Biochemist: The target is a Tafazzin family protein from Eucestoda, the tapeworms. Tafazzins are acyltransferases best known for remodelling the lipid cardiolipin. The site is a chemical problem: a mostly greasy surface of helices, with basic and polar groups scattered through it. A binder has to cover the nonpolar part without stranding the polar part. Every structure and binding effect we discuss is a computer prediction, not a laboratory measurement. These are the two chains.

Target sequence: MQAQSAIPIDLAFRIYRNARDRTLFQRVFHLTSLCLNAFIIKSALLRHNFKIINQNTLLDLVRDRPAFQPLITVSNHHCCLDDFLLTAGILPMSLILDVDKIRWTLAAVDICFINILYKTFFASGKGIPVWRRTRDLTTGHILNTGLGVDQPSIDFSLDLLNSGRWLHMFPQGRVVLPEEREREAEFRLRWGIGRLIAESKVDPIILPVWHCNFDSLNPPTPPYFVNTVSRILGTPQCLTVTVGQPFQLGWLKNKLQRSLTGRTDSRQQLHAGLTAAVQNALYKLKIFAEAEHEKHKAHIKQR

Starting binder: MKDFDSPESKYLANEIYKLSLKIARKAIRISKLAEKGNDEEALKTIEEGFKIVFKNLKLMRKLLPEEDKEEFDKFFGIKDD

Predicted starting complex, target first:
Amino acid sequence: MQAQSAIPIDLAFRIYRNARDRTLFQRVFHLTSLCLNAFIIKSALLRHNFKIINQNTLLDLVRDRPAFQPLITVSNHHCCLDDFLLTAGILPMSLILDVDKIRWTLAAVDICFINILYKTFFASGKGIPVWRRTRDLTTGHILNTGLGVDQPSIDFSLDLLNSGRWLHMFPQGRVVLPEEREREAEFRLRWGIGRLIAESKVDPIILPVWHCNFDSLNPPTPPYFVNTVSRILGTPQCLTVTVGQPFQLGWLKNKLQRSLTGRTDSRQQLHAGLTAAVQNALYKLKIFAEAEHEKHKAHIKQR
Amino acid sequence: MKDFDSPESKYLANEIYKLSLKIARKAIRISKLAEKGNDEEALKTIEEGFKIVFKNLKLMRKLLPEEDKEEFDKFFGIKDD
């Protein structure tokens, strides 16, 4: 995965941004992605016990944040569908269908852009391909080095933030499997979020979000679409989303820049420090969110 | 992906667009029925909507190059008729 392969994909996203109304096919695929996602998730909401805590905090930021004020939402990543579940589950249909207001999202190339089907679907859904580092979690060996925080997709994301857009991220950097979840807070978040905060022209609003039990809807086997439909129509599950409190890190950025003056690794340490602050906020929200999920489950059992 | 400017491709894209709007209207109706507490009719609307979804997927399949159709069928569980 070289910088050469990233350029054609980034160019395709520029075509979508600049020319999304230029051809019938681009508009049709974009509309289909949004409508399919919205229909599947709204159906799941009816079938399952879906609870959203502090929803209005996100809705107010999507609808009413100041012009050119960037928004970054960050969440845990526990299943491949969690971006679609979050977007269509939290937003009313009027916002889902508002192409200009809905989020852009960073999506791993090695999962979301592996064939023409996935590329078309995720690019039409405002997916930004990112080349990430991957490891074998058993051995610790690096499977792929990625392109780091200075890759073209992060540059494109900065342009979106500088235009006041909403970017969604999964800073854990991969789907965290059930057997890993006891220890997920021990692993450092990927530093891309730190770069975005440090280099955005306007201090972004950061909003952590935590979801519980979304992987109950993941199919265990192919065909993934049909089996996801079966899960949606199957045994009702309790699904909980907790929206945290928004914060900004401009004050910390300035503090760190002063304390790092003169160091040769000052840029890297700035990114790491900002990422650590986001990490602390996200995993603090996890504790509250899991408690709220247990309350949700207990309430459903009493009925 | 092949040439999307042919008359056949334009026809298919327009049919897919119409079905996508029907899917969106089903999603809106599901939300309204759920607000009114009419879960039974909402579930029926869900079933009707999935029929439209699969019809839409079959049309989208026709736009794919032949080499991509096997992966599409495997992912979506679409059987040849």
């Amino acid at each position: 995965m070289q910088a050469q392969s990233a350029i054609p994909i980034d160019l395709a996203f520029r075509i979508y941004r600049n020319a999304r109304d230029r051809t019938l096919f681009q508009r049709v695929f974009h509309l289909t992605s949004l409508c399919l996602n919205a229909f599947i998730i709204k159906s799941a909401l009816l079938r399952h016990n879906f609870k959203i805590i502090n929803q209005n905090t996100l809705l107010d930021l999507v609808r009413d944040r100041p012009a050119f004020q960037p928004l970054i939402t960050v969440s845990n990543h526990h299943c491949c569908l969690d971006d679609f579940l979050l977007t269509a589950g939290i937003l009313p249909m009027s916002l889902i269908l508002d192409v200009d207001k809905i989020r852009w999202t960073l999506a791993a190339v090695d999962i979301c852009f592996i064939n023409i089907l996935y590329k078309t679907f995720f690019a039409s859904g405002k997916g930004i391909p990112v080349w990430r580092r991957t490891r074998d979690l058993t051995t610790g060996h690096i499977l792929n080095t990625g392109l780091g925080v200075d890759q073209p997709s992060i540059d494109f994301s900065l342009d979106l933030l500088n235009s006041g857009r909403w970017l969604h991220m999964f800073p854990q950097g991969r789907v965290v499997l059930p057997e890993e979840r006891e220890r997920e807070a021990e692993f450092r978040l990927r530093w891309g979020i730190g770069r975005l905060i440090a280099e955005s022209k306007v201090d972004p609003i950061i909003l952590p979000v935590w979801h519980c039990n979304f992987d109950s809807l993941n199919p265990p086997t192919p065909p993934y679409f049909v089996n996801t439909v079966s899960r949606i129509l199957g045994t009702p599950q309790c699904l909980t989303v907790t929206v945290g409190q928004p914060f900004q890190l401009g004050w910390l950025k300035n503090k760190l820049q002063r304390s790092l003056t003169g160091r040769t690794d000052s840029r890297q340490q700035l990114h790491a420090g900002l990422t650590a602050a986001v990490q602390n906020a996200l995993y603090k929200l996890k504790i509250f969110a899991e408690a709220e999920h247990e309350k949700h489950k207990a309430h459903i059992k009493q009925r | 992906m092949k040439d999307f400017d042919s008359p056949e491709s334009k026809y298919l894209a327009n049919e897919i667009y119409k079905l996508s709007l029907k899917i969106a209207r089903k999603a809106i109706r599901i939300s309204k029925l759920a607000e009114k507490g009419n879960d039974e009719e909402a579930l029926k609307t869900i079933e009707e909507g999935f029929k439209i979804v699969f019809k839409n997927l079959k049309l989208m399949r026709k736009l794919l190059p032949e080499e991509d159709k096997e992966e599409f069928d495997k992912f979506f569980g679409i059987k040849d008729d």

The binder is a small three-helix protein. Helix 1 lies along target residues such as F25, V28, L31 and F39, helix 2 faces L36, F39 and F225, and helix 3 sits near I116 and L117. The first variant combines F4L and A27W. In the binder's N-terminal loop, F4 touches target F25. In helix 1, A27 touches target F39 and M93. What happens?

Structural biologist: A predicted gain, so both edits are carried forward. L4 keeps its contact with F25, while W27 reaches F39, K42, S43, L46 and M93 as the binder shifts its pose. A likely reason is that tryptophan covers far more nonpolar surface than alanine, though the pair was not separated.

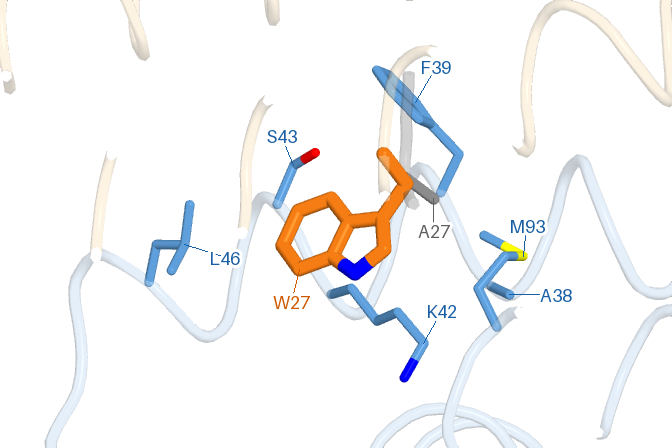
Close-up of A27W, with the old side chain gray, the new one orange and target residues A38, F39, K42, S43, L46 and M93 blue. The close-ups each come from a single predicted structure, whose polar contacts are dashed; the text counts only contacts that most of the models share.

Biochemist: Next come two edits in helix 1, S9T and K26N. S9 sits against target F25, and K26 only grazes F39. Both look mild.

Structural biologist: Predicted affinity is much lower, and the best design so far is unchanged. T9 has a weaker hold on F25, N26 still just grazes F39, and the neighboring binder residue K10 picks up F25. Those small differences don't explain so large a loss.

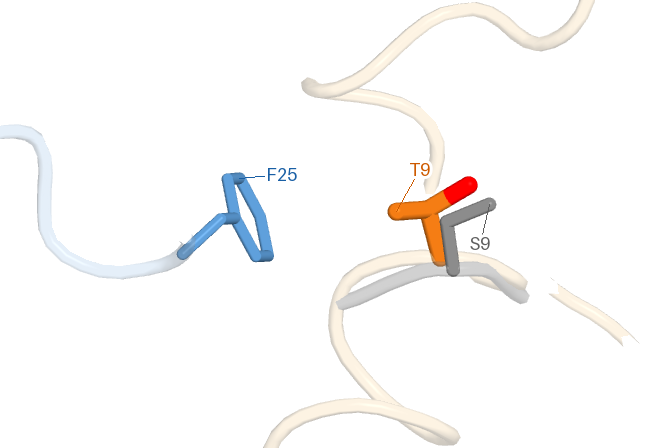
Close-up of S9T beside target residue F25.

Biochemist: Then Y17F in helix 1 with N56H in helix 2. Y17 lies against target V28 and L31, and N56 against L36. One edit removes a hydroxyl, and the other brings in an aromatic ring that can hydrogen-bond.

Structural biologist: The modelled interaction gets much weaker, so neither edit is kept. F17 still covers V28 and L31, and H56 gains a hydrogen bond to target T32. The pose moves, however, and binder residues I16 and A24 lose T32 and M93 respectively. Those lost contacts may contribute, but the two edits can't be told apart.

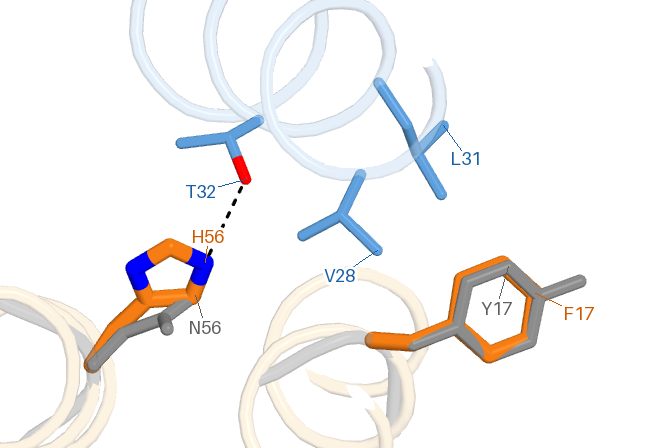
Close-up of Y17F and N56H near target residues V28, L31 and T32, with the old binder laid onto the new pose.

Biochemist: Now I46A in helix 2 and F75M in helix 3. I46 has light contact with target F39, S43 and L46, while F75 touches L117 and F225.

Structural biologist: This pair is predicted to impair binding severely, and it is dropped. A46 keeps only a faint contact with F39. M75 touches I116 and L117 but no longer F225. My inference is that nonpolar cover is lost, since alanine is much smaller than isoleucine.

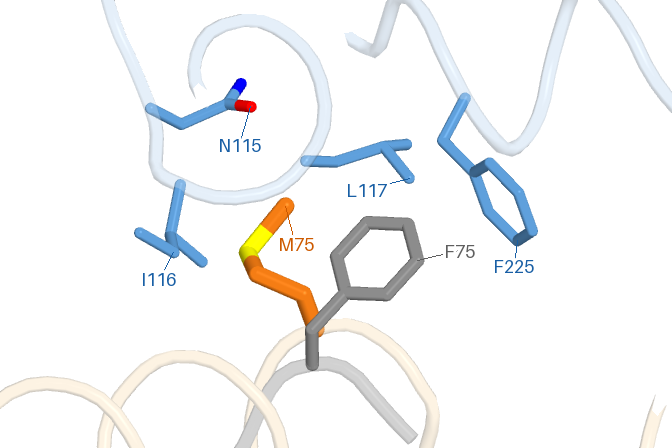
Close-up of F75M with target residues N115, I116, L117 and F225.

Biochemist: What about L4V in the loop with K26W in helix 1? L4 touches target F25, and K26 has its slight contact with F39.

Structural biologist: A large predicted loss, so the best design so far still stands. The model can't place this variant reliably on the target, which means no new contacts can be read for V4 or W26. The cause stays open.

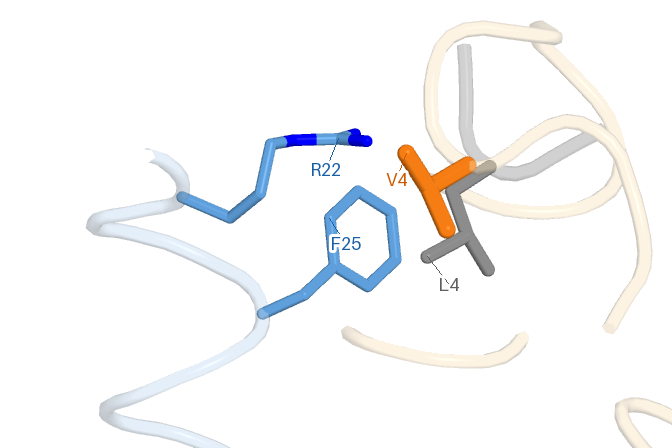
Close-up of L4V near target residues R22 and F25, with the variant laid onto the earlier design's pose.

Biochemist: K26 again, this time as K26R, which keeps the positive charge. It comes with L57A in helix 2, where L57 covers target L36 and F121.

Structural biologist: Predicted affinity drops sharply, and both edits are set aside. Again the variant has no trustworthy placement. Alanine's small side chain would offer L36 and F121 less nonpolar surface, which may matter here, but the contacts can't confirm it.

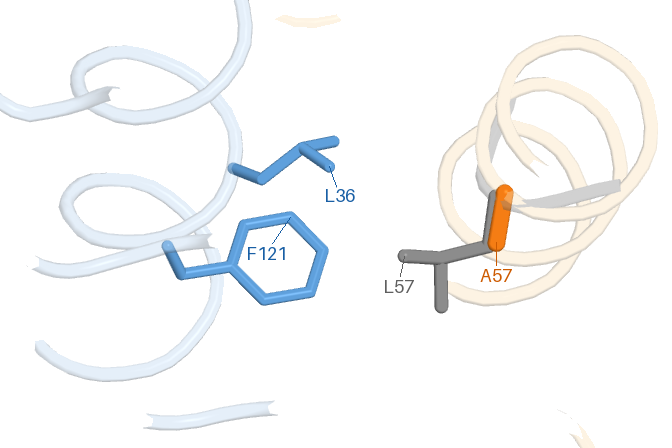
Close-up of L57A near target residues L36 and F121, with the variant laid onto the earlier design's pose.

Biochemist: The next variant has L4M and, in helix 3, E71L. L4 touches target F25. E71 touches N115 and I116, and its side chain hydrogen-bonds to the backbone of I116.

Structural biologist: The modelled interaction becomes far weaker, so the pair is rejected. M4 still meets F25, but L71 keeps only I116. Leucine's side chain can't hydrogen-bond, which is a plausible part of the loss. Contacts from binder residues Y17, F50 and F75 to V28, S43 and F225 also disappear.

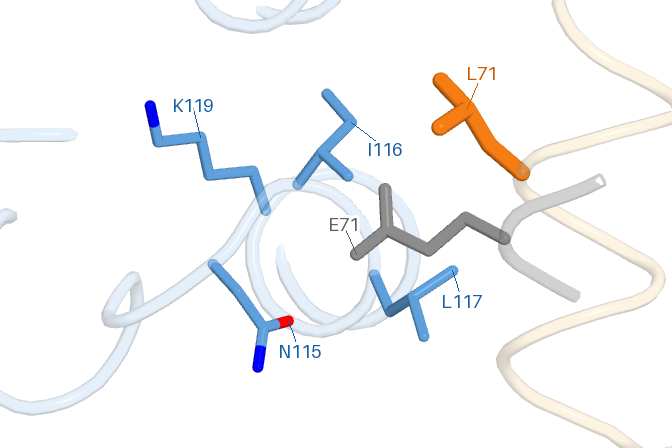
Close-up of E71L with target residues N115, I116, L117 and K119.

Biochemist: Two nonpolar side chains grow next: A24I in helix 1 and V53L in helix 2. A24 sits against target M93 and L97, V53 against L36 and F39.

Structural biologist: They are predicted to impair binding by a wide margin, and the design reverts. The model gives no dependable position for the variant. Both new side chains are bulkier, so crowding is possible, but that is a guess.

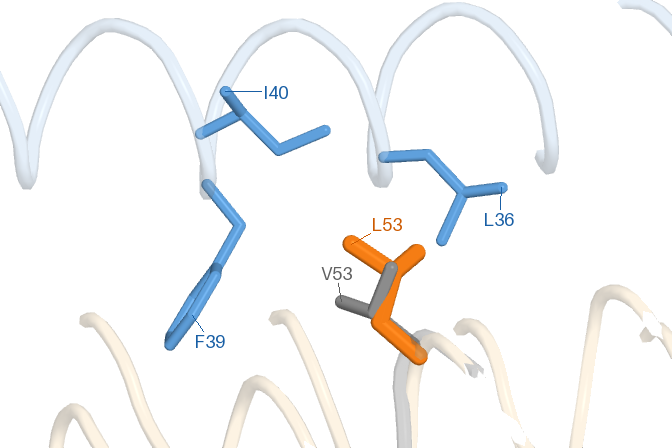
Close-up of V53L near target residues L36, F39 and I40, with the variant laid onto the earlier design's pose.

Biochemist: Next, S31E in helix 1 and F72H in helix 3. S31 has no lasting contact with the target, while F72 touches L117.

Structural biologist: Predicted affinity is higher, and this variant becomes the best design so far. E31 still finds no stable partner, and H72 makes only a light contact with I116. Elsewhere, the binder's D68 forms a salt bridge with target R14, I28 gains M93 and V53 gains I40. The new charge pairing may help, but neither edit can be credited alone.

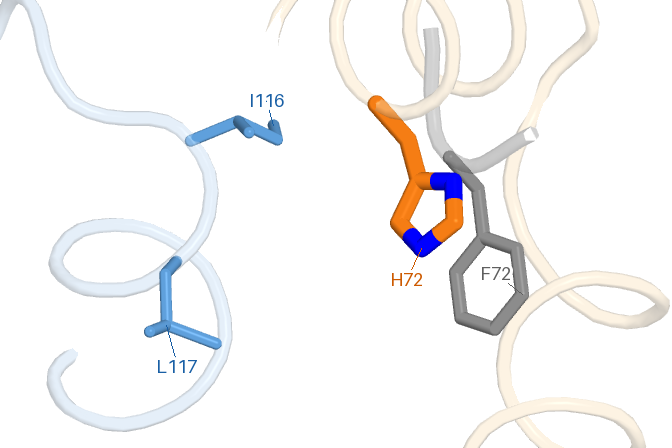
Close-up of F72H with target residues I116 and L117.

Biochemist: From that new design, K10I in helix 1 and F75Q in helix 3. K10 touches target L24. F75 now covers N115, I116, L117 and F225, so a polar side chain there is a real test.

Structural biologist: Predicted binding is essentially unchanged, and the edits are not carried forward. I10 has a faint contact with F25, and Q75 keeps only I116. The binder's E71 also loses a salt bridge with target K119. From the contacts alone I would expect a loss, so they don't explain this result.

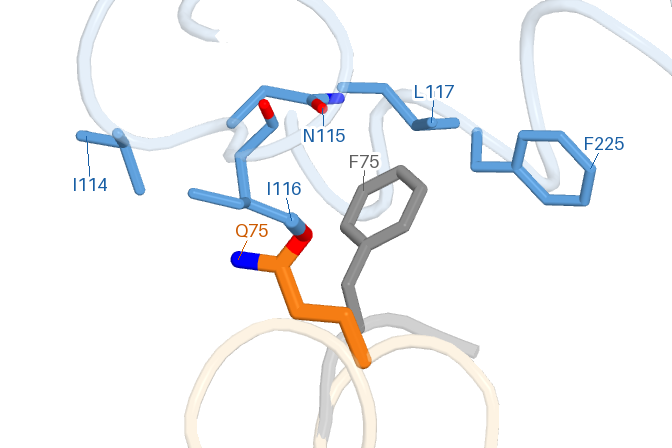
Close-up of F75Q with target residues I114, N115, I116, L117 and F225.

Biochemist: Now Y17L in helix 1 with L57K in helix 2. Y17 touches target R27, V28 and L31, and L57 touches L36 and F121.

Structural biologist: There is a large predicted loss, and the pair is discarded. L17 holds only a slight contact with L31, and K57 a slight one with L36. A charged lysine suits that nonpolar patch poorly, which is one likely reason. Binder residues S20, I28 and N56 lose contacts as well.

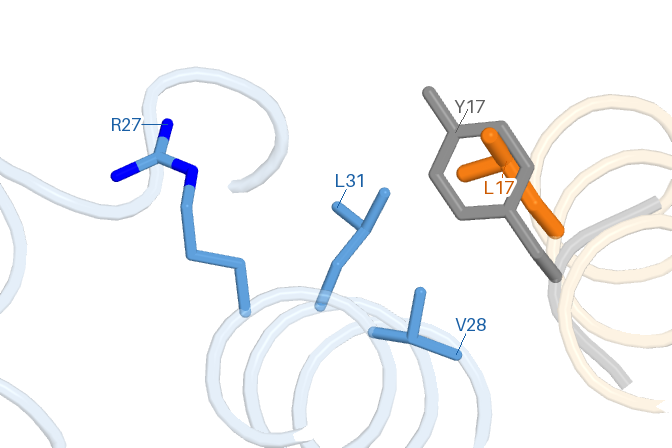
Close-up of Y17L with target residues R27, V28 and L31.

Biochemist: Then two threonines, M1T in the loop and F50T in helix 2. M1 lightly touches target R14 and N18. F50 covers F39, I40 and S43.

Structural biologist: The modelled interaction weakens greatly, and the best design so far holds. T1 has no stable contact, and T50 only brushes F39. Threonine is small and partly polar, so it probably can't replace the nonpolar cover of a phenyl ring.

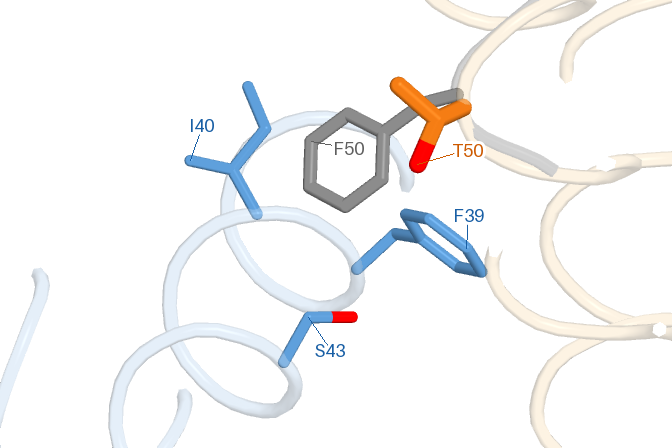
Close-up of F50T with target residues F39, I40 and S43.

Biochemist: S20L in helix 1 and V53W in helix 2 both add bulk. S20 touches target L31 and T32 and hydrogen-bonds to T32. V53 touches L36, F39 and I40.

Structural biologist: Together they are predicted to cost a great deal of affinity, so neither stays. The variant can't be placed with confidence. What is certain is that leucine can't make S20's hydrogen bond, and that may be part of the loss.

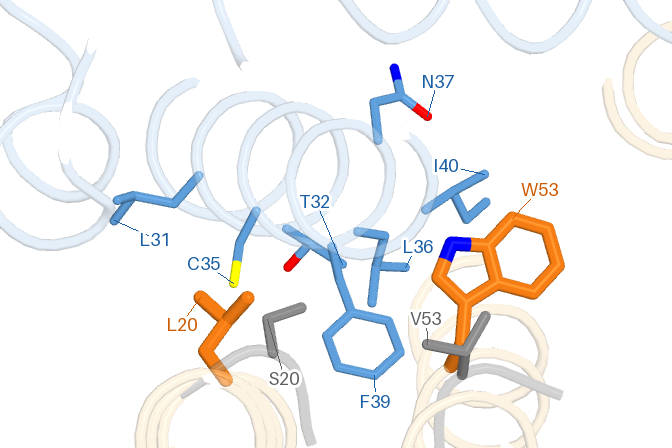
Close-up of V53W and S20L with target residues L31, T32, C35, L36, N37, F39 and I40.

Biochemist: The next variant tests W27N in helix 1 along with E71Y in helix 3. W27 covers target F39, K42, S43, L46 and M93. E71 touches I116 and has a salt bridge with K119.

Structural biologist: A clear predicted loss, though not among the largest, and the edits are dropped. N27 hydrogen-bonds to the backbone of C35 and F39, and Y71 to that of I111. The pose shifts, E31 gains a salt bridge with target K42, and A24 loses M93 and L97. Perhaps the new polar contacts don't repay the lost tryptophan surface and the lost salt bridge at K119.

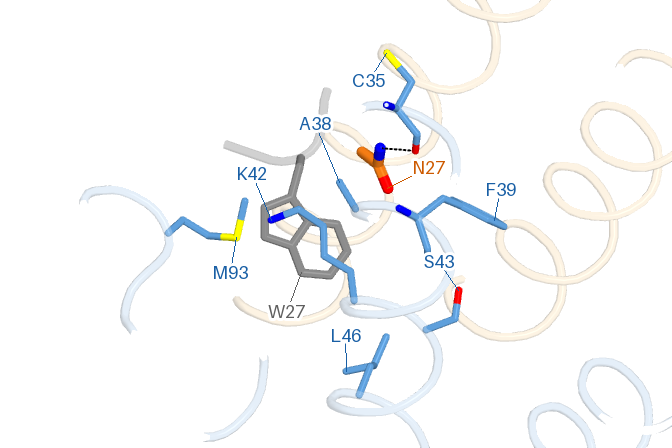
Close-up of W27N with target residues C35, A38, F39, K42, S43, L46 and M93.

Biochemist: L4F brings back the starting residue in the loop, paired with K26P in helix 1. L4 touches target F25, and K26 grazes F39.

Structural biologist: Predicted affinity is far lower, and the variant is not adopted. F4 reaches both F25 and F29, yet P26 has no lasting contact. Proline generally disrupts the middle of a helix, which is the likelier source of trouble, though the edits were not tested apart.

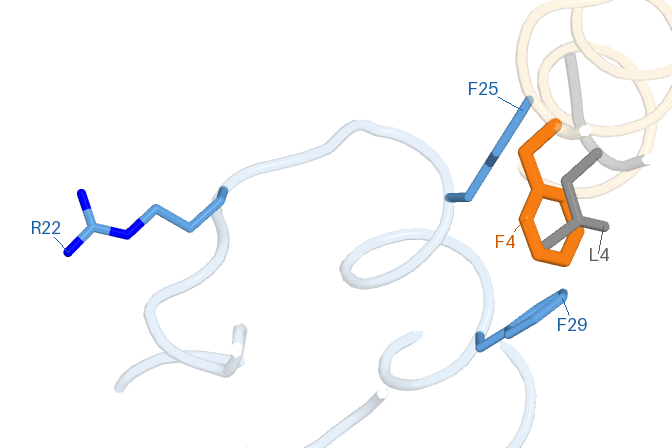
Close-up of L4F with target residues R22, F25 and F29.

Biochemist: Next, Y17E in helix 1 and M60Q in helix 2. Y17 touches target R27, V28 and L31, and M60 touches T32. Both edits trade nonpolar surface for polarity.

Structural biologist: The pair is predicted to improve binding, and it is carried forward. E17 forms a salt bridge with target R27 and still touches V28, while Q60 has only light contact with T32 and L36. The binder's D68 now pairs with K119, in place of E71. Opposite charges at R27 offer a sensible reason, with M60Q's share unknown.

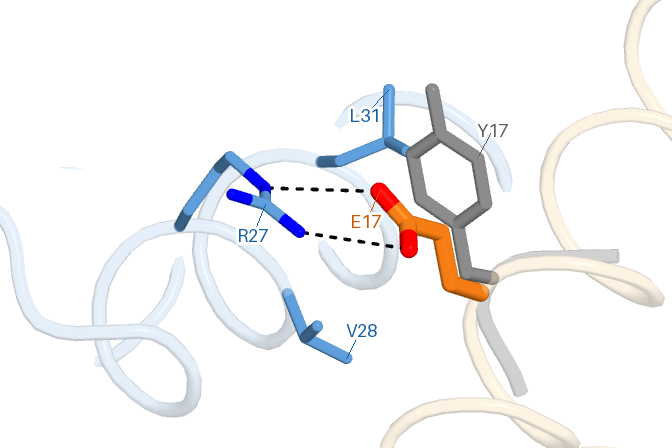
Close-up of Y17E with target residues R27, V28 and L31.

Biochemist: So which design ends up on top?

Structural biologist: That one. It carries F4L, Y17E, A27W, S31E, M60Q and F72H, and its predicted affinity is far higher than the starting design's.

Final binder: MKDLDSPESKYLANEIEKLSLKIARKWIRIEKLAEKGNDEEALKTIEEGFKIVFKNLKLQRKLLPEEDKEEHDKFFGIKDD

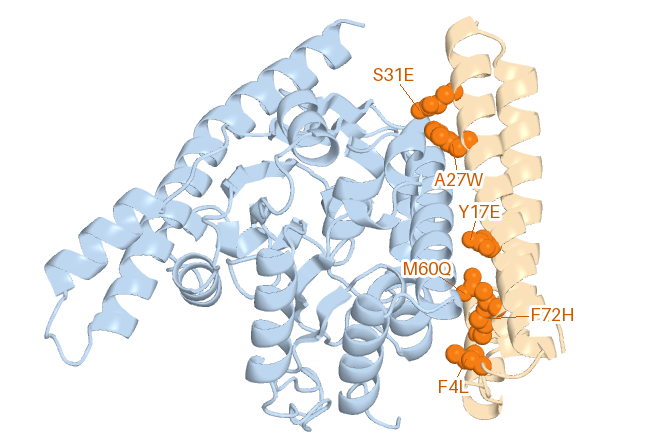
The whole final complex, with the target pale blue, the binder pale orange and the side chains that differ from the start shown as orange spheres.

Biochemist: What does this target want from a binder?

Structural biologist: The predictions favor a nonpolar core with charges placed at its edges. In helix 1, I16, L21, I23 and I28 cover the target's greasy helices, and a broad aromatic at W27 spans F39 to M93. S20 should stay small and able to hydrogen-bond to T32, and A24 small beside M93 and L97. At position 17, an acid facing R27 looks better than tyrosine, while phenylalanine and leucine came with large predicted losses.

In helix 2, F50, V53 and L57 are best left as they are, against L36, F39 and their neighbors. Avoid shrinking or charging L57, putting a small polar residue at 50, or enlarging V53. In helix 3, acids at 68 and 71 suit the basic K119 and the I116 region. F75 is less clear: methionine came with a large loss, glutamine with no real change.

Biochemist: And the doubts?

Structural biologist: Every variant changed two residues, so each lesson is provisional. L4 and K26 show it well. Every replacement tried at either position in the improved designs came with a large predicted loss, so the predictions favor leaving both alone, but K26 has so little contact that the interface doesn't tell us why.